# Nanobody mutations against a bacterial virulence factor domain-containing protein

Target, a bacterial virulence factor domain-containing protein: MKLTVIKWRDIPTQVMIKKSRREVEKLQLDNRFMEAVDSAATLGDSTDADAYLTDWHNEVTEIADGDLKEPVETKAAELEAAFTDEVLLSYVNNAGYKP

Starting nanobody, numbered sequentially along the chain: QVQLQESGGGLVQAGGSLRLSCTTSGRTYWLNVSSWFRQAPGEEREFVGAIFSLDGTTYYADSVKGRFTISRDNAKNTFYLQMNSLKTEDTAVYYCAASLTSDYDDEAYYQYWGQGTQVTVSS

Predicted structure:
């Protein structure tokens, strides 16, 4: 099954596992991540609104079949821990890209 | 955040027309896709149609092609579902939804949903 992280540039916002059309588990990350997306877009050179609409993408990883909830929660917790406020600010100051 | 609110549902005779509205508010500039889904009693929610913010391209489920039209009024932060030639099988709760990404026909990719509006088509 596939684990998906929904990102704007390099900033994650949501984690999802989809096994089938009806077997889906997803978790929105803390609101500070969407706030970071807003800040990165506002502070960056975003003179072309069409350009930053296209910067949403899915980062997909294959994982072993199994339960949906635990892997989603585990991945979300990993991202929350890895993106401290300081780390997230460094992405914001680099237009949403990993420094 | 983004909030969505449907309006315009009701009772209509078969062969009639109805227009649904979805008013959006909040961080609407991030929305790549705006769409309609519907759910009949005892059935799964199904895709009806979508409109893309970037170029206005529309997609429709086969069951509604040629009868339903999606449009957008950016000045009002509202998008619409015009339903013509309604059939009793169109009876459902209709939901508007919006997505940050470009996946349009899979409800799993939609982050924002309205509460639904009932459409009932009588024979």
């Amino acid at each position: 099954m596939k684990l998906t992280v929904i990102k704007w540039r390099d900033i994650p916002t949501q984690v999802m596992i989809k096994k089938s059309r009806r077997e889906v588990e997803k978790l929105q990350l803390d609101n500070r991540f969407m706030e970071a997306v807003d800040s990165a877009a506002t502070l960056g050179d975003s003179t072309d609104a069409d350009a930053y609409l296209t910067d949403w993408h899915n980062e997909v990883t294959e994982i072993a079949d199994g339960d949906l909830k635990e892997p989603v929660e585990t991945k979300a917790a990993e991202l929350e821990a890895a993106f401290t406020d300081e780390v997230l600010l460094s992405y914001v100051n680099n237009a949403g890209y990993k420094p | 955040q983004v909030q969505l609110q449907e309006s315009g549902g009701g009772l209509v005779q078969a062969g009639g027309s109805l227009r649904l509205s979805c008013t959006t508010s909040g961080r609407t500039y991030w929305l790549n896709v705006s769409s309609w889904f519907r759910q009949a009693p005892g059935e799964e929610r199904e895709f009806v149609g979508a409109i893309f913010s970037l170029d206005g391209t529309t997609y429709y489920a086969d069951s509604v092609k040629g009868r339903f039209t999606i449009s957008r009024d950016n000045a009002k932060n509202t998008f619409y579902l015009q339903m013509n030639s309604l059939k009793t099988e169109d009876t459902a709760v209709y939901y508007c939804a919006a997505s940050l990404t470009s996946d349009y026909d899979d409800e799993a990719y939609y982050q924002y949903w309205g509460q639904g509006t009932q459409v009932t088509v009588s024979s």

All structures and outcomes here are computed predictions that have not been tested experimentally.

## 1. W30I, L31R and N32R

With W30I, L31R and N32R in CDR1, the predicted interface was worse than that of the starting design, which remained the running best. W30 had lain against target W8, V37, D38, A41, Y52 and W56 and hydrogen-bonded to D38, whereas the smaller I30 reached only Y52. R32 traded a backbone hydrogen bond at target L53 for one at W56, and position 31 still only grazed L53. No single mutation could be blamed.

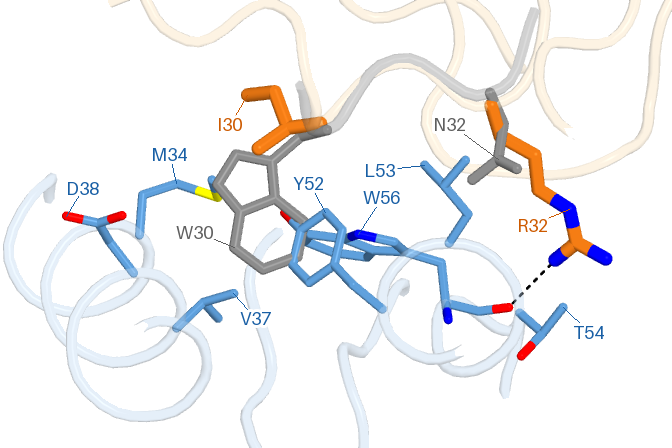
W30I and N32R near target D38, Y52, L53 and W56, with old side chains gray, new ones orange and target residues blue. Each close-up shows one of several predicted models, with close polar atoms joined by dashes; the discussion ignores those that don't recur across predictions.

## 2. N32V and Y109N

N32V with Y109N was estimated to diminish binding sharply, and the variant could not be placed reliably. N32 had hydrogen-bonded to the backbone of target L53, which a valine side chain cannot do. In CDR3, Y109 had rested on target M16, and asparagine offers less nonpolar surface.

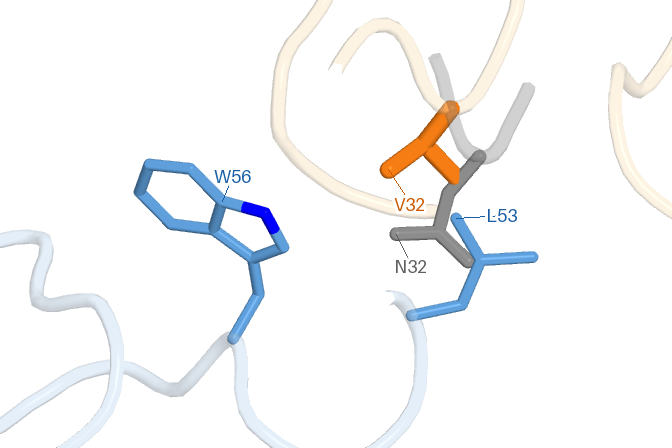
N32V near target L53 and W56.

## 3. N32D, L100V and D106E

Between the running best and the N32D, L100V, D106E variant, the better predicted binder was the running best, by far. The new pose was uncertain. Aspartate lacks the amide donor that N32 offered target L53, valine shortens the side chain facing target W56, and glutamate lengthens the one paired with target K18. Any of these may have mattered.

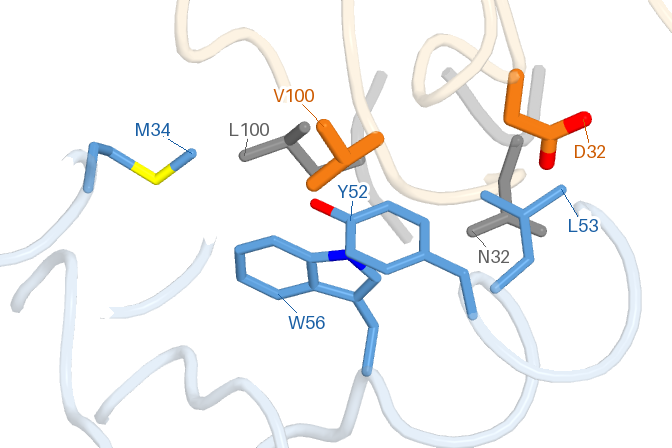
L100V and N32D near target M34, Y52, L53 and W56.

## 4. L100M, A108Y and Y109V

The computed effect of L100M, A108Y and Y109V on binding was strongly unfavorable. The original CDR3 residues had touched target W56, V24 and M16, respectively. No dependable pose emerged, so crowding by Y108 or lost coverage at V109 remained guesses.

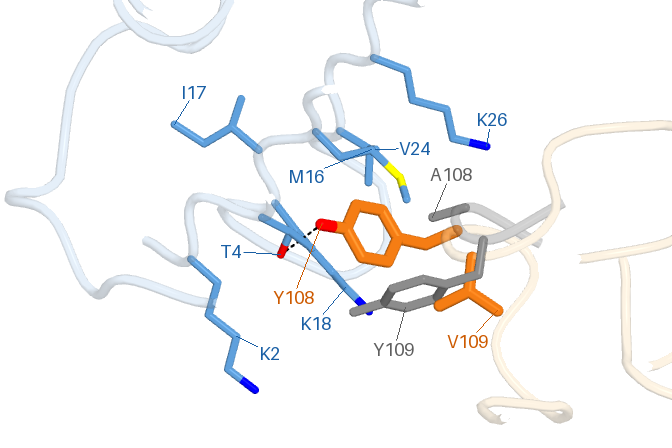
A108Y and Y109V near target M16, K18, V24 and K26.

## 5. R27F and Y29V

R27F with Y29V gave a design predicted to bind about as tightly as the running best, which was retained. In CDR1, R27 had formed a salt bridge and Y29 a hydrogen bond with target D38, while neither replacement held a steady contact. Binder W30 shifted from target V37 and A41 toward A49 and L53. The lost polar contacts therefore seemed dispensable, or were offset by this repacking.

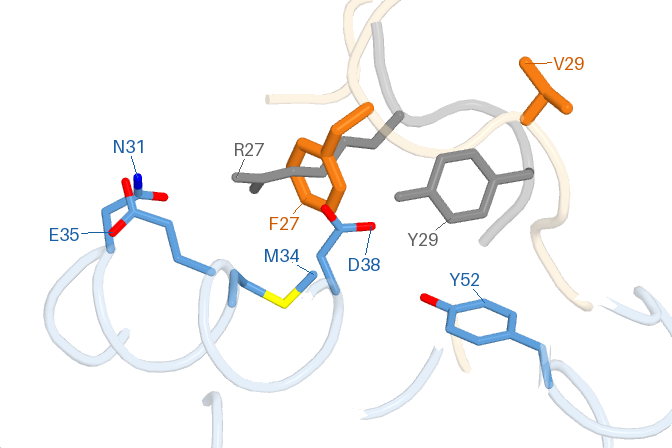
R27F and Y29V near target M34, D38 and Y52.

## 6. L54I, D103L and A108G

For L54I, D103L and A108G, the modelled interface was far worse than that of the running best, and too uncertain to interpret. L54 in CDR2 had touched target D50, D103 had hydrogen-bonded to target N58, and A108 had sat against target V24. Leucine cannot make that side-chain bond, and glycine may have loosened CDR3.

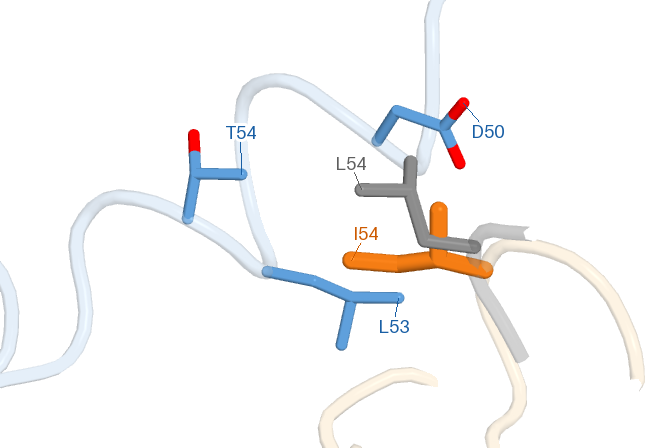
L54I near target D50, L53 and T54.

## 7. N32L and D106K

N32L with D106K was estimated to weaken binding greatly, leaving no trustworthy pose. Leucine removed the amide that had bonded to target L53. Lysine replaced the acidic partner of target K18 with a like charge, plausibly causing repulsion.

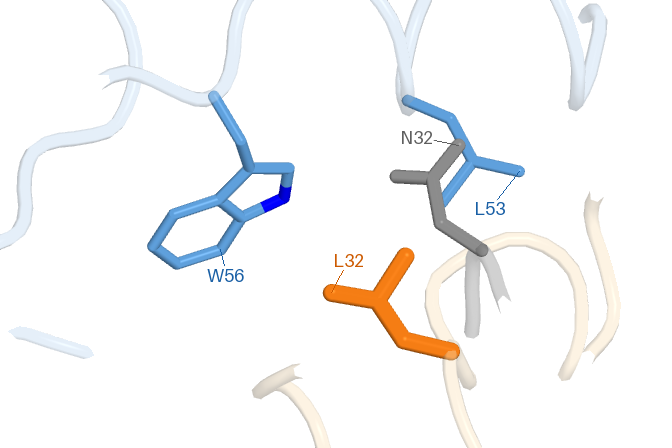
N32L near target L53 and W56.

## 8. T101N, D103P and Y110R

Given the T101N, D103P, Y110R variant and the running best, the prediction heavily favored the running best. T101 had only brushed target I6, W56 and N58, D103 had bonded to target N58, and the Y110 backbone to target K26. Proline may have distorted CDR3, or arginine may have been repelled by K26, but the variant's placement was too doubtful to tell.

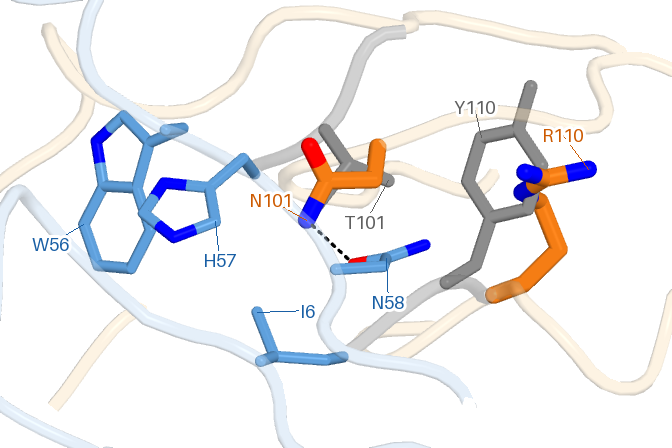
T101N and Y110R with target I6, W56, H57 and N58.

## 9. L100F and Y109S

The predicted effect of L100F with Y109S was unfavorable. F100 kept leucine's contact with target W56 and added M34 and Y52, while S109 scarcely reached target M16. Binder W30 also lost target V37 and A41. These losses may have outweighed the larger ring's extra packing.

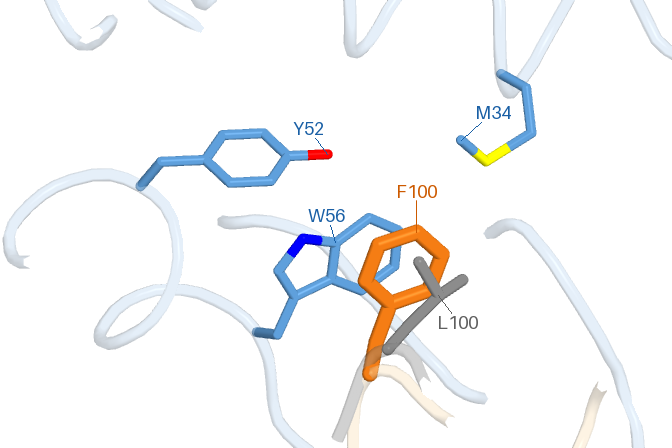
L100F near target M34, Y52 and W56.

## 10. L31V, T101Y and Y110E

L31V, T101Y and Y110E produced a design expected to bind far more loosely than the running best. L31 and T101 had made only glancing contacts, and Y110 had bonded to target K26 through its backbone. With no reliable new pose, the contacts did not explain the drop.

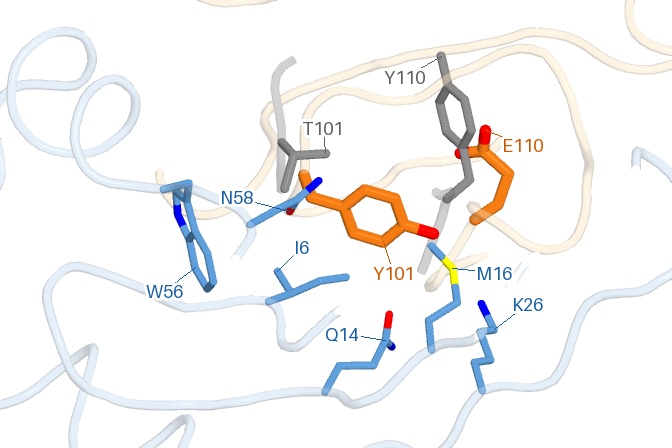
T101Y and Y110E near target I6, M16, K26 and N58.

## 11. L31I and A108D

With L31I and A108D, the predicted interface was better than that of the running best, and both mutations were carried forward. D108 kept alanine's packing on target V24 and backbone bond to K26, and added a salt bridge to K18 and a hydrogen bond to the R22 backbone. Binder R45 also gained a backbone bond to target R22, and binder T101 reached target H57. Since I31 still only grazed target L53, an acid suiting this basic patch was the likelier explanation, though it was not tested alone.

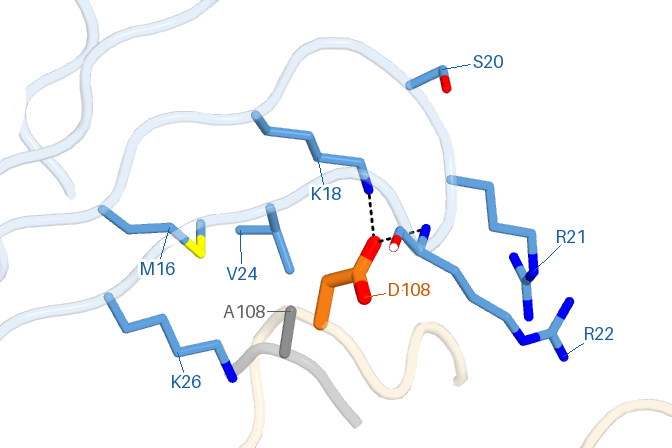
A108D near target K18, R22, V24 and K26.

## 12. L54I and Y109F

L54I with Y109F was estimated to diminish binding, and neither was kept. Like the residues they replaced, I54 lay against target D50 and L53, and F109 against target M16. The unchanged contacts did not reveal whether altered branching or the missing hydroxyl mattered.

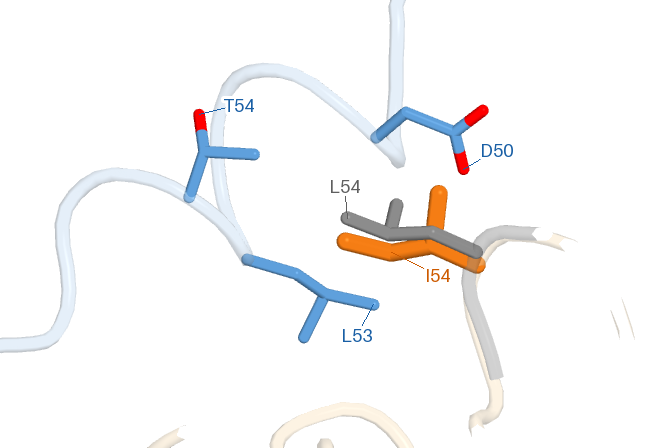
L54I near target D50, L53 and T54.

## 13. W30S, S102R and D103E

Between the running best and the W30S, S102R, D103E variant, the better predicted binder was the variant, which became the running best. S30 gave up most of tryptophan's contacts, keeping target Y52, and E103 lost the hydrogen bond to target N58. However, where S102 had made no steady contact, R102 bonded to the backbone of target L53, T54 and W56. Binder T101 also gained a bond to target N58. Arginine's long reach and donor groups suit exposed carbonyls, which may have offset the lost packing.

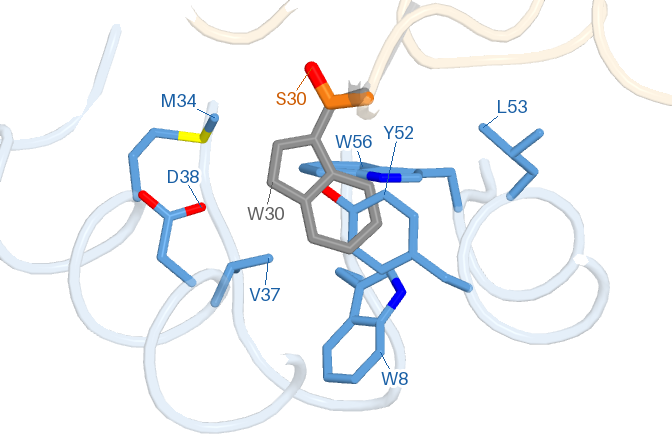
W30S near target W8, D38, Y52 and W56.

## 14. F52Y, R102I and D108A

The computed effect of F52Y, R102I and D108A was strongly unfavorable, so the running best stood. I102 lost arginine's hold on the target backbone. A108 touched target M16 and V24 but gave up the K18 salt bridge and R22 hydrogen bond. Binder position 52 had no steady contact before or after. The lost polar contacts probably mattered, though their shares could not be separated.

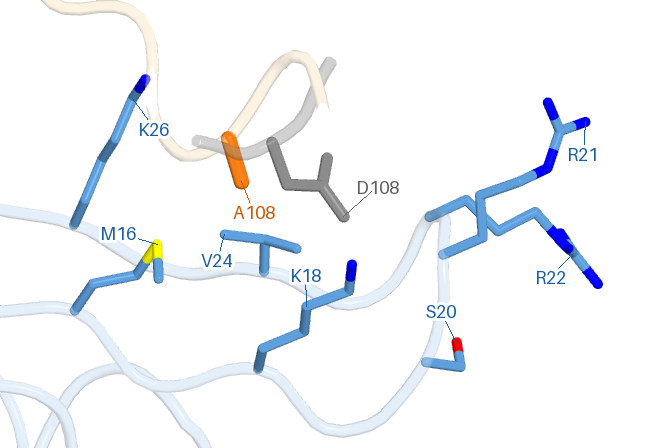
D108A near target M16, K18, R22 and V24.

## 15. F52Y, S99R and Y104G

F52Y, S99R and Y104G gave a design predicted to bind more tightly than the running best, and all were carried forward. None of these positions steadily touched the target before or after. Elsewhere, binder S30, L100 and E103 gained packing on target W56, I6 and H57, respectively, while R102 lost its bonds to target L53 and W56. The loops may have settled differently, but direct contacts did not explain the gain.

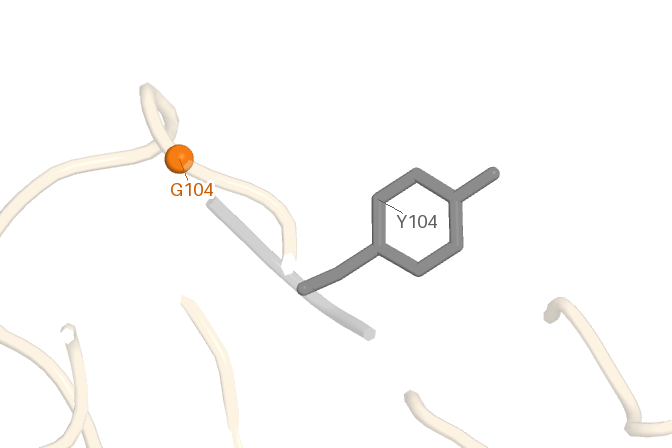
Y104G, with the old binder laid onto the new pose and no target residue close enough to draw.

## 16. T101I and E107D

For T101I with E107D, the modelled interface was far worse than that of the running best, and neither was kept. I101 still lay against target W56, H57 and N58 but lacked threonine's hydrogen bond to N58. E107 had formed salt bridges with target R21 and R22, whereas D107 merely brushed target K26. Aspartate kept the charge but was probably too short to reach the arginines.

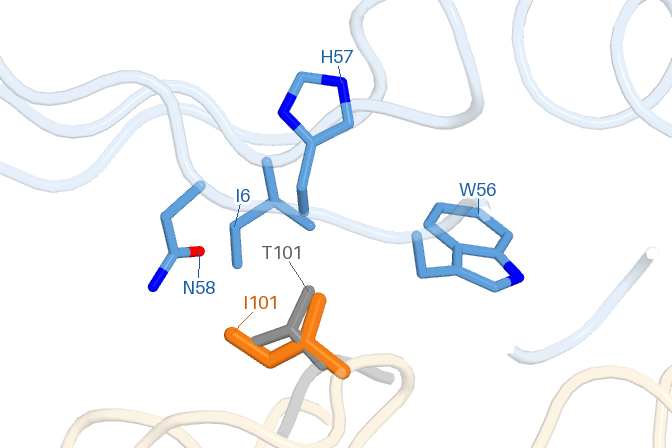
T101I near target I6, W56, H57 and N58.

## Final design and target preferences

Design 15 was the overall best and was predicted to bind far better than the start. It carried W30S, L31I, F52Y, S99R, S102R, D103E, Y104G and A108D.

Final sequence: QVQLQESGGGLVQAGGSLRLSCTTSGRTYSINVSSWFRQAPGEEREFVGAIYSLDGTTYYADSVKGRFTISRDNAKNTFYLQMNSLKTEDTAVYYCAARLTREGDDEDYYQYWGQGTQVTVSS

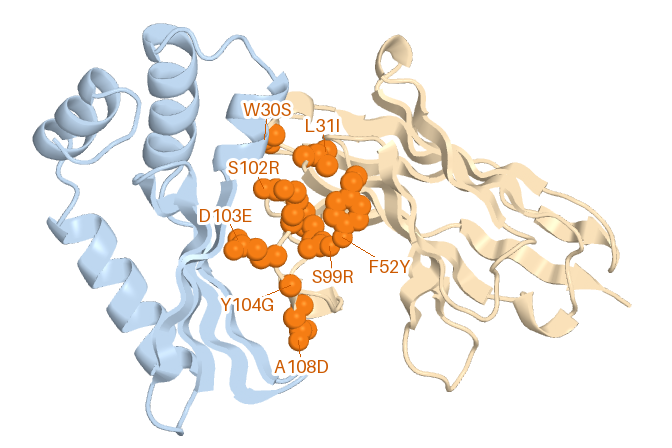
The final complex, with the target pale blue, the binder pale orange and side chains that differ from the start as orange spheres.

The predictions favored acidic side chains facing the target's basic patch: binder D106 and D108 at K18, the longer E107 at R21 and R22, and framework E44 at R22. They also favored hydrogen-bonding groups, with binder T101 and E103 at target N58 and binder N32 at the target L53 backbone. Nonpolar packing came from binder L54 on target L53, L100 on target I6 and W56, and Y109 on target M16, while the backbone at binder 108 and 110 held target K26.

CDR1 appeared partly flexible in its needs, since R27 and Y29 were replaceable and W30 gave way to serine in an improved design. The changes to avoid were removing or reversing CDR3's negative charges, shortening E107, and replacing N32, L54, L100, T101, Y109 or Y110. Each was tried only alongside other mutations, so these single-position preferences remained inferences.